# Mutational analysis of a minibinder against a glutaredoxin domain-containing protein

A phenylalanine on a hydrophobic helix of the target, met by both helices of a 71-residue minibinder, is the landmark of this site. The target is a glutaredoxin domain-containing protein from Xanthomonadales, and the sequence may represent one domain of it. All structures and binding outcomes here are computational predictions, not measurements.

Target sequence: MLNRLRKFLPLLLIPAFFMAGLYGGPKAVALYNTVFPPKEYTTGDHDALYAKVGNDVVIYTTSTCPFCAQARALFAAKGVKYTEYQIDKSKTANDEFAAKGGIGVPLVYIGDRRIDGYRETAILEALKAIGAQR

Starting binder: HFEKALIANFLAGFKVGVMLNPPESFHPSKEELEKAKRIIEKAFELYINYISGDEEGFEKTYEELMEEIAQ

Predicted structure:
């Protein structure tokens, strides 16, 4: 009887550990972020990017991303001039996105701030910091 | 190999779960989704190598999986 249990143990535990990680991982990260809140943006020197496009608001998007549509709507509502790179439409834009370490869209550059994702409060604060809101 | 298989499958699930359920309002890129698929496929391949007794295949797949997870 014990020998039969040993034969089945690997068959049950290995997929069980995968599933534990799959469902437990997001919950563990959420708890960690509650205790140690991450920065909503990072700072850096993005002057080369802005000189290339003649703008200090640049976003990387895809044409079908709902959060990207929200970012576009926010910029339109605020009357903000921005440059958009659609990484699903341009290989060059996709290569730049990857070179910047992009893992998802929208990727937002405003002044010295980089914002990963649609973070409305962080975007509005960045726009205020550069005086772009009207 | 049993301990390696357990740890690798847990870490693979953890990575995939976090990649597909980001805590922030963004959509994963196509490249990130393809990476998640590769991790799932490697975790399953590792499991198959373990139960089939393919020790050489197991070690190769384990190293490849751990490298994908670490990126």
């Amino acid at each position: 009887m014990l020998n039969r249990l040993r034969k089945f143990l690997p068959l049950l535990l290995i997929p069980a550990f995968f599933m534990a990680g799959l469902y437990g991982g997001p919950k563990a990260v959420a708890l960690y972020n509650t205790v140690f809140p991450p920065k909503e943006y990072t700072t850096g020197d993005h002057d080369a990017l802005y000189a290339k496009v003649g703008n200090d608001v640049v976003i990387y998007t895809t044409s079908t991303c709902p959060f990207c549509a929200q970012a576009r709507a926010l910029f339109a509502a605020k009357g903000v001039k921005y440059t958009e790179y659609q990484i699903d439409k341009s290989k060059t834009a996709n290569d730049e996105f990857a070179a910047k370490g992009g893992i998802g869209v929208p990727l937002v550059y405003i002044g010295d701030r980089r914002i990963d994702g649609y973070r409305e409060t962080a975007i509005l604060e960045a726009l205020k910091a550069i005086g772009a809101q009207r | 190999h049993f301990e390696k298989a357990l740890i690798a499958n847990f870490l693979a699930g953890f990575k995939v779960g976090v990649m597909l359920n980001p805590p922030e309002s963004f959509h994963p890129s196509k490249e990130e989704l393809e990476k998640a698929k590769r991790i799932i496929e490697k975790a399953f391949e590792l499991y198959i190598n373990y139960i089939s007794g393919d020790e050489e295949g197991f070690e190769k797949t384990y190293e490849e999986l751990m490298e994908e997870i670490a990126q």

The binder's helices meet the target from Pro10 to Val29, including the landmark Phe18. The loop between them runs along target residues Ile103 to Val105 and Gly117 to Arg119. Mutations always refer to the binder, and each variant is built on and compared with the current lead, initially the starting design.

## 1. F10V/F26H/E32R

Phe10 in the first helix covers target Phe17, Ala20 and Gly21. Loop residue Phe26 lies against target Ile103, Gly104 and Gly117, and Glu32 in the second helix also touches Ile103. Predicted affinity decreases. His26 and Arg32 keep these partners, but Val10 reaches only Phe17, and binder Phe14 loses target Val29. Reduced hydrophobic coverage may contribute.

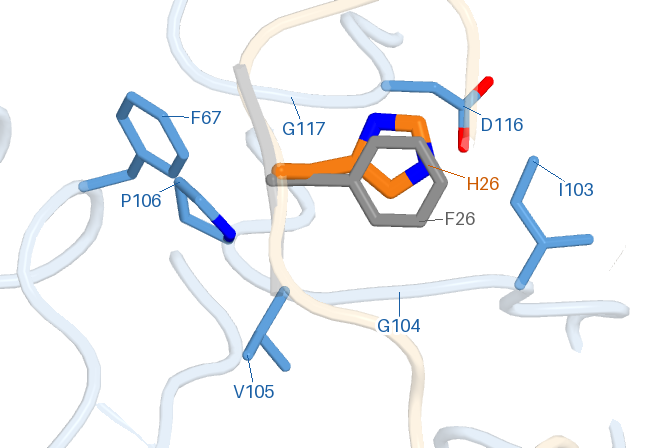
F26H near target Ile103, Gly104 and Gly117, with the old side chain gray, the new one orange and target residues blue. Dashes in these pictures mark polar contacts in a single prediction; some don't hold up in repeat predictions, and the text doesn't count them.

## 2. I51L

Ile51, in the second helix, grazes target Leu11. Predicted affinity is essentially unchanged, and isoleucine stays. Leucine only brushes target Pro10 and Leu11, so this peripheral position appears to accept either isomer.

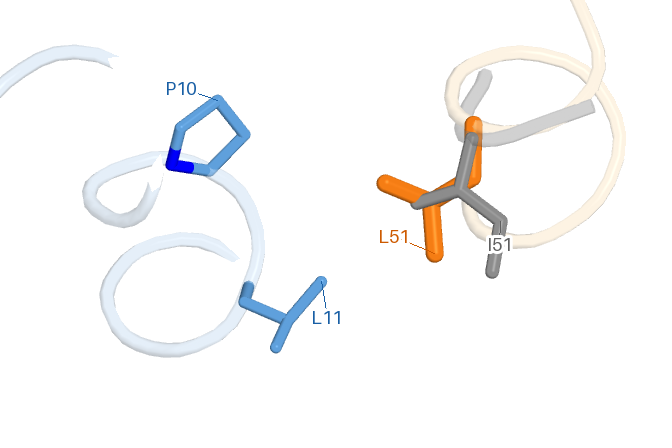
I51L beside target Pro10 and Leu11.

## 3. G13L

Gly13, in the first helix, forms a backbone hydrogen bond with target Leu22. Predicted affinity falls sharply. No reliable binding arrangement emerges, so new contacts cannot be assigned. Glycine lets helices approach closely, and leucine probably does not fit between them.

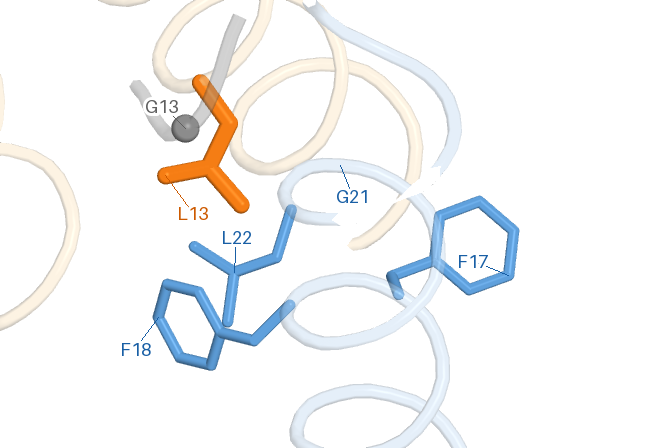
G13L with target Phe18, Gly21 and Leu22.

## 4. H27E/E32T/I40A

Loop residue His27 hydrogen-bonds backbone to backbone with target Val105. In the second helix, Glu32 touches target Ile103 and Ile40 grazes target Phe18. The variant comes out ahead in the prediction and becomes the current lead. Glu27 keeps the backbone bond and contacts target Cys65, Thr32 hydrogen-bonds to the Ile103 backbone, and Ala40 remains marginal. The threonine hydroxyl may help secure the end of the loop, though the gain belongs to the set.

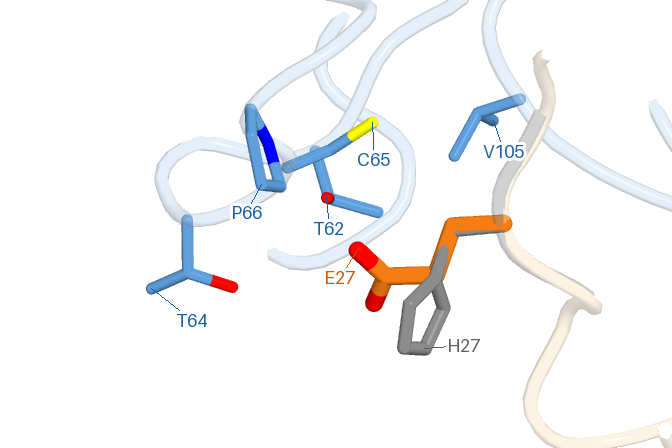
H27E near target Cys65, Pro66 and Val105.

## 5. F26M

Phe26 rests against target Ile103, Gly104 and Gly117. The mutation is predicted to stabilize the complex and is carried forward. Methionine retains those contacts and adds target Asp116. Its flexible, nonpolar chain probably follows this glycine-lined surface better than a rigid ring.

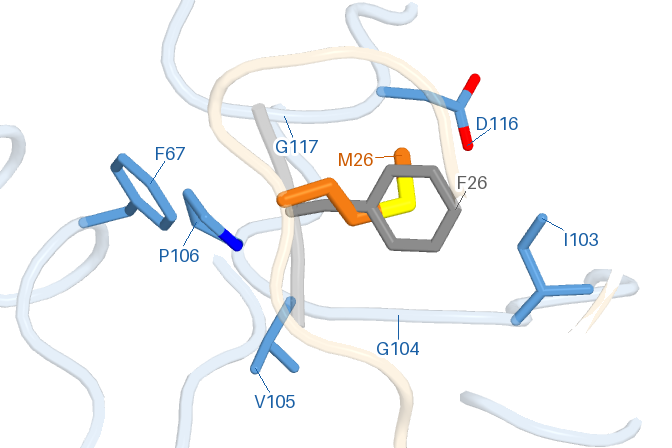
F26M among target Ile103, Gly104, Asp116 and Gly117.

## 6. S25G/M26Y/A40I

Loop residue Ser25 touches target Phe67 and Tyr118, bonding to the Tyr118 backbone through both its hydroxyl and its main chain. Met26 reaches target Asp116, and Ala40 now contacts target Phe18. Predicted affinity falls. Gly25 keeps only the main-chain bond, Tyr26 loses Asp116, and Ile40 only skims Phe18. A looser loop is a plausible cause, which a new contact between binder Tyr47 and target Leu11 does not offset.

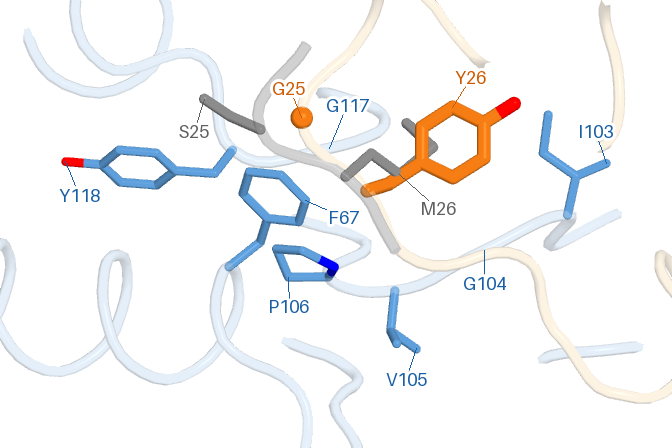
M26Y and S25G near target Phe67, Gly104, Gly117 and Tyr118.

## 7. E24N

Loop residue Glu24 initially formed a salt bridge with target Arg119 but has no persistent partner in the current lead. Predicted affinity increases, and the mutation is retained. Asn24 lies against Arg119 and hydrogen-bonds to the backbone of target Asp116. Unlike glutamate, the amide can donate a hydrogen bond and brings no negative charge near that aspartate, which may explain the gain.

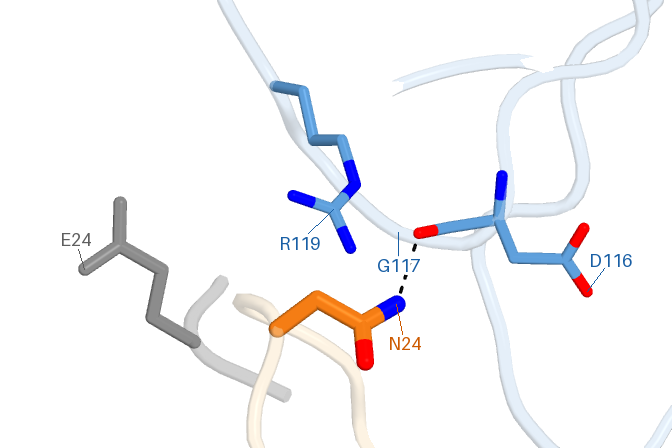
E24N beside target Asp116, Gly117 and Arg119.

## 8. N9Q/G13L/E31R

In the first helix, Asn9 contacts target Ile14 and Phe18, and Gly13 bonds to the target Leu22 backbone. Glu31, in the second helix, hydrogen-bonds to target Asn94. The variant comes out far behind in the prediction. Gln9 keeps its partners, and Arg31 adds a salt bridge to target Asp95. Leu13 meets target Phe18, Gly21 and Leu22 but loses the backbone bond, while binder Ala5, Ala12 and Val16 lose their contacts. Together with variant 3, this suggests that leucine wedges the helices apart.

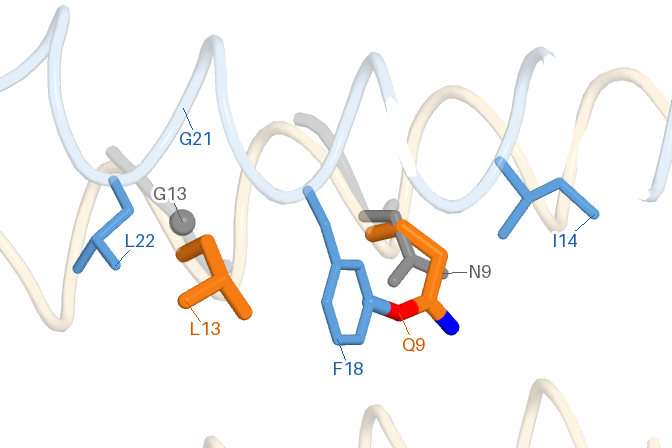
G13L and N9Q against target Ile14, Phe18, Gly21 and Leu22.

## 9. N24G/M26P/E27H

These loop residues engage the target at Asp116 and Arg119 (Asn24), around Gly104 and Gly117 (Met26), and at Cys65 and Val105 (Glu27). The combination is predicted to destabilize the complex strongly. Pro26 moves to target Phe67 and His27 to target Pro66. Gly24 takes over the backbone bond to target Tyr118 from Ser25, which now bonds to Val105. The loop appears to have slipped out of register.

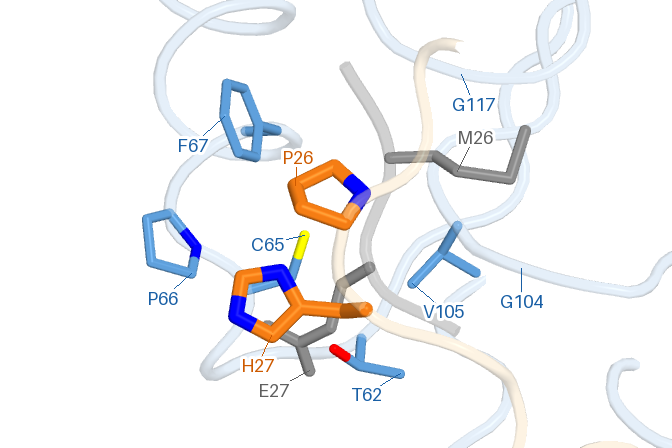
E27H and M26P near target Cys65, Pro66, Phe67 and Val105.

## 10. F10M/F14R/P28Q

Phe10 and Phe14 of the first helix together cover target Phe17, Ala20, Gly21, Gly25, Ala28 and Val29. Loop residue Pro28 lightly touches target Ile103 and Gly104. Predicted affinity decreases markedly. Met10 retains only Phe17 and Arg14 only Gly21, while Gln28 stays peripheral. The target's small residues leave a flat, nonpolar face that likely suits broad rings better than flexible or charged chains.

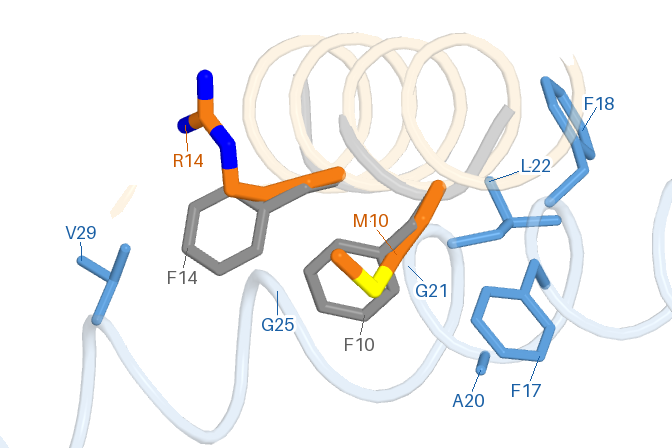
F14R and F10M along target Phe17, Ala20, Gly21, Gly25 and Val29.

## 11. G17E/S25W/E31V

Gly17, in the first helix, lies just within reach of target Leu22 and Pro26. Ser25 engages target Phe67 and Tyr118, and Glu31 bonds to target Asn94. Predicted affinity falls steeply. The model finds no dependable placement for the binder, so no contacts explain the result, although crowding at position 17 or 25 is conceivable.

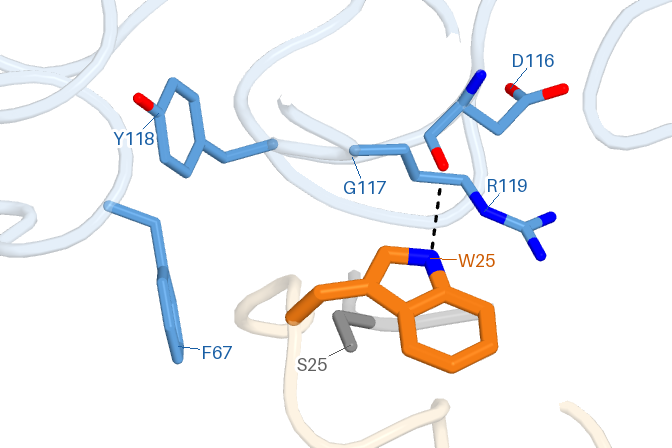
S25W near target Phe67, Gly117 and Tyr118.

## 12. G17V

Gly17 makes only slight contact with target Leu22 and Pro26. This variant comes out behind in the prediction. Valine touches target Leu22, Gly25 and Val29, but binder Gly13 loses its backbone bond, and binder Val18 and Asn21 lose target Gly25 and Pro26, respectively. The added side chain seems to gain contacts by displacing its neighbors.

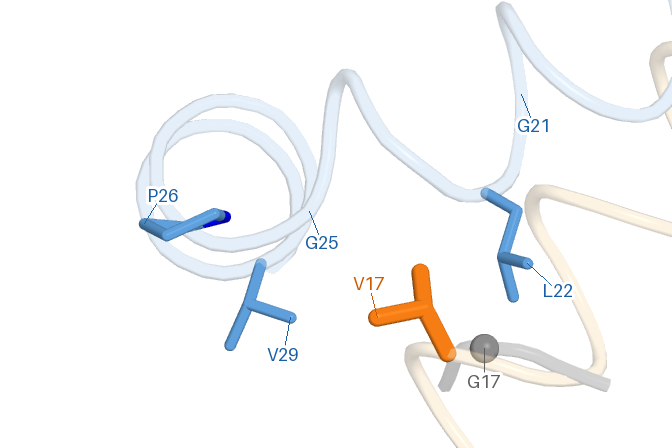
G17V facing target Leu22, Gly25, Pro26 and Val29.

## 13. A12P

Ala12, in the middle of the first helix, touches target Phe18. Proline is predicted to destabilize the complex greatly. The Phe18 contact persists, so contacts do not explain the loss. Proline lacks a backbone amide hydrogen and probably strains the helix.

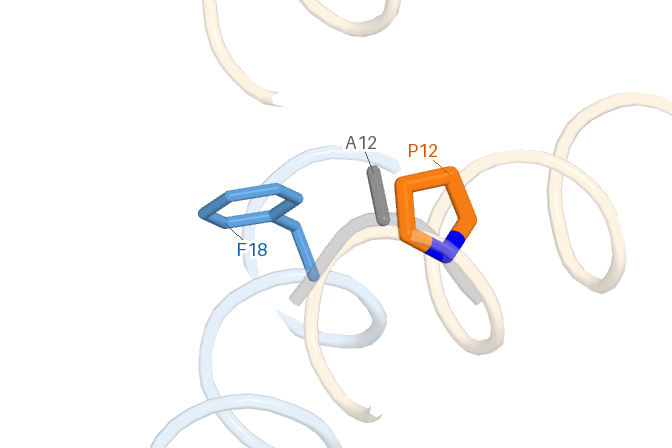
A12P beside target Phe18.

## 14. V16A/E31A/L33R

Val16 in the first helix contacts target Leu22. In the second helix, Glu31 bonds to target Asn94 and Leu33 has no lasting target partner. Predicted affinity rises, and all three mutations enter the current lead. Ala16 only grazes Leu22, and neither Ala31 nor Arg33 consistently engages the target. The contacts do not account for the gain, but those given up appear dispensable.

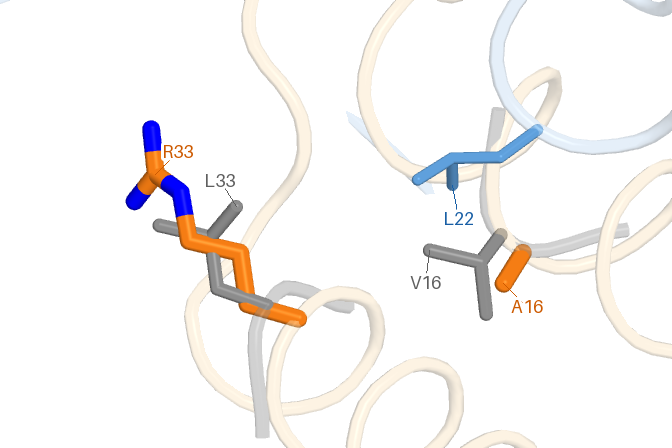
V16A and L33R, shown with target Leu22.

## 15. G17Q

Gly17 sits at the edge of target Leu22 and Pro26. A large decrease in affinity is predicted. Glutamine contacts Leu22, but binder Gly13 again loses its backbone bond, and binder Val18 loses target Gly25 and Val29. Since both polar and nonpolar replacements fare poorly, lack of space is the likely constraint.

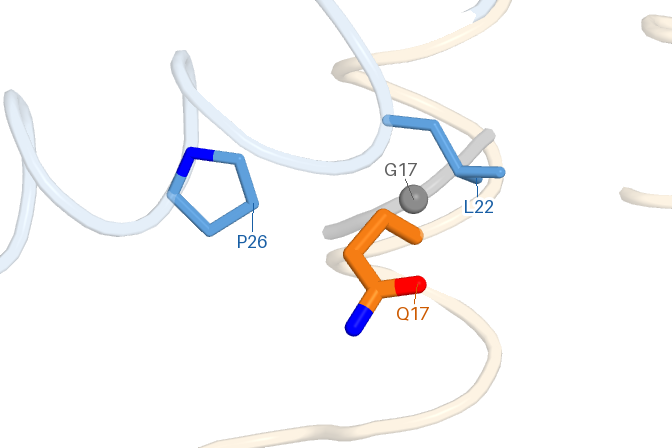
G17Q near target Leu22 and Pro26.

## 16. F14Y/N24E/M26H

Phe14 covers target Gly21, Gly25, Ala28 and Val29, Asn24 touches target Arg119, and Met26 spans target Ile103, Gly104, Asp116 and Gly117. Predicted affinity falls substantially. Glu24 restores the Arg119 salt bridge, yet Tyr14 loses Ala28 and His26 loses Ile103 and Asp116. The ion pair apparently cannot compensate for poorer packing by the more polar replacements.

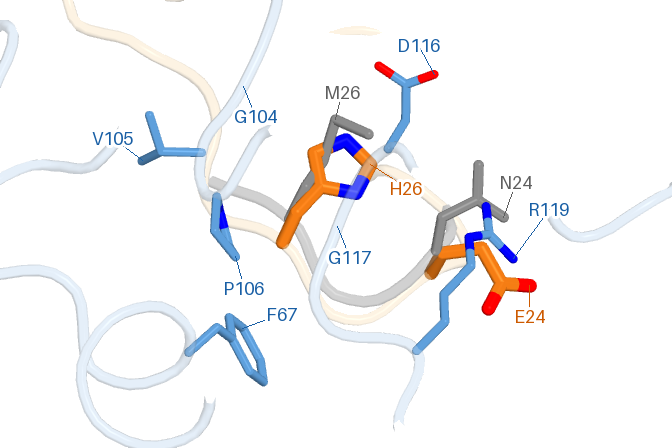
M26H and N24E near target Gly104, Asp116, Gly117 and Arg119.

## 17. M26P

Met26 extends from target Ile103 and Gly104 to Asp116 and Gly117. The prediction puts this variant far behind. Proline reaches only the glycines, and binder Ser25 loses both its packing and its backbone bond with target Tyr118. Proline probably underfills the site and distorts the adjoining backbone.

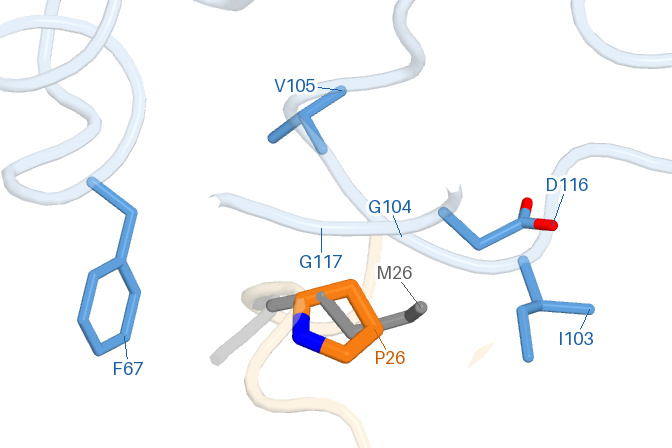
M26P among target Ile103, Gly104, Asp116 and Gly117.

## 18. E27H

Glu27 touches target Cys65 and bonds to the target Val105 backbone. Predicted affinity decreases on reversion to histidine. Both interactions remain, so contacts do not explain the difference. The carboxylate may suit the electrostatics near Cys65, at the start of a target helix, and the result suggests that H27E contributed to variant 4.

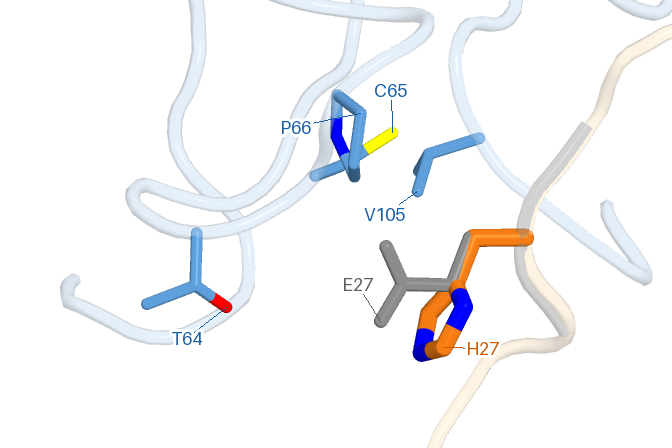
E27H beside target Cys65, Pro66 and Val105.

## Final design and requirements of the site

The best design is variant 14, which carries V16A/E24N/F26M/H27E/E31A/E32T/L33R/I40A. Its predicted affinity is far higher than that of the starting design, and its interface is modelled with confidence.

Final binder: HFEKALIANFLAGFKAGVMLNPPNSMEPSKATREKAKRIAEKAFELYINYISGDEEGFEKTYEELMEEIAQ

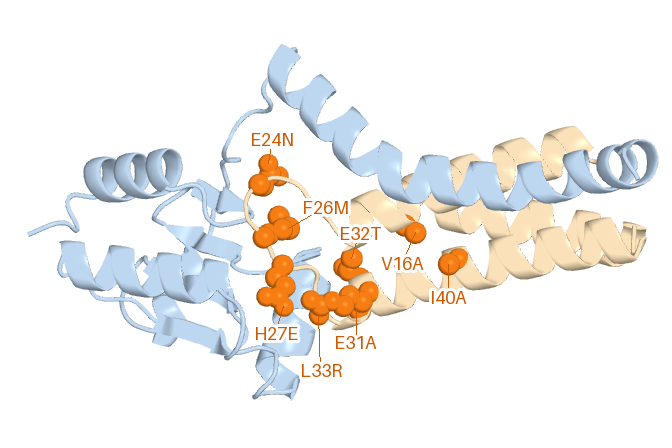
The final complex, with the target pale blue, the binder pale orange and side chains that differ from the start shown as orange spheres.

Along the target's hydrophobic helix, the predictions favor glycine at binder positions 13 and 17, where the helices approach closely, and an unbroken helix through position 12. Phenylalanines at 10 and 14 cover the flat face, although their replacements were tested only in combination. Binder Phe2, Leu6, Tyr47 and Tyr50, never varied, surround target Ile14, while Asn9, Ala12, Ala40 and Ala43 meet target Phe18.

In the binder loop, the predictions favor a neutral amide at 24, flexible nonpolar methionine at 26 and glutamate over histidine at 27. Binder Ser25, Glu27 and Ser29 pair with the backbones of target Tyr118, Val105 and Ile103, respectively, and Thr32 also bonds to Ile103. The predictions argue against bulk at 13 or 17, proline at 12 or 26, and trading close packing or backbone hydrogen bonds for a salt bridge.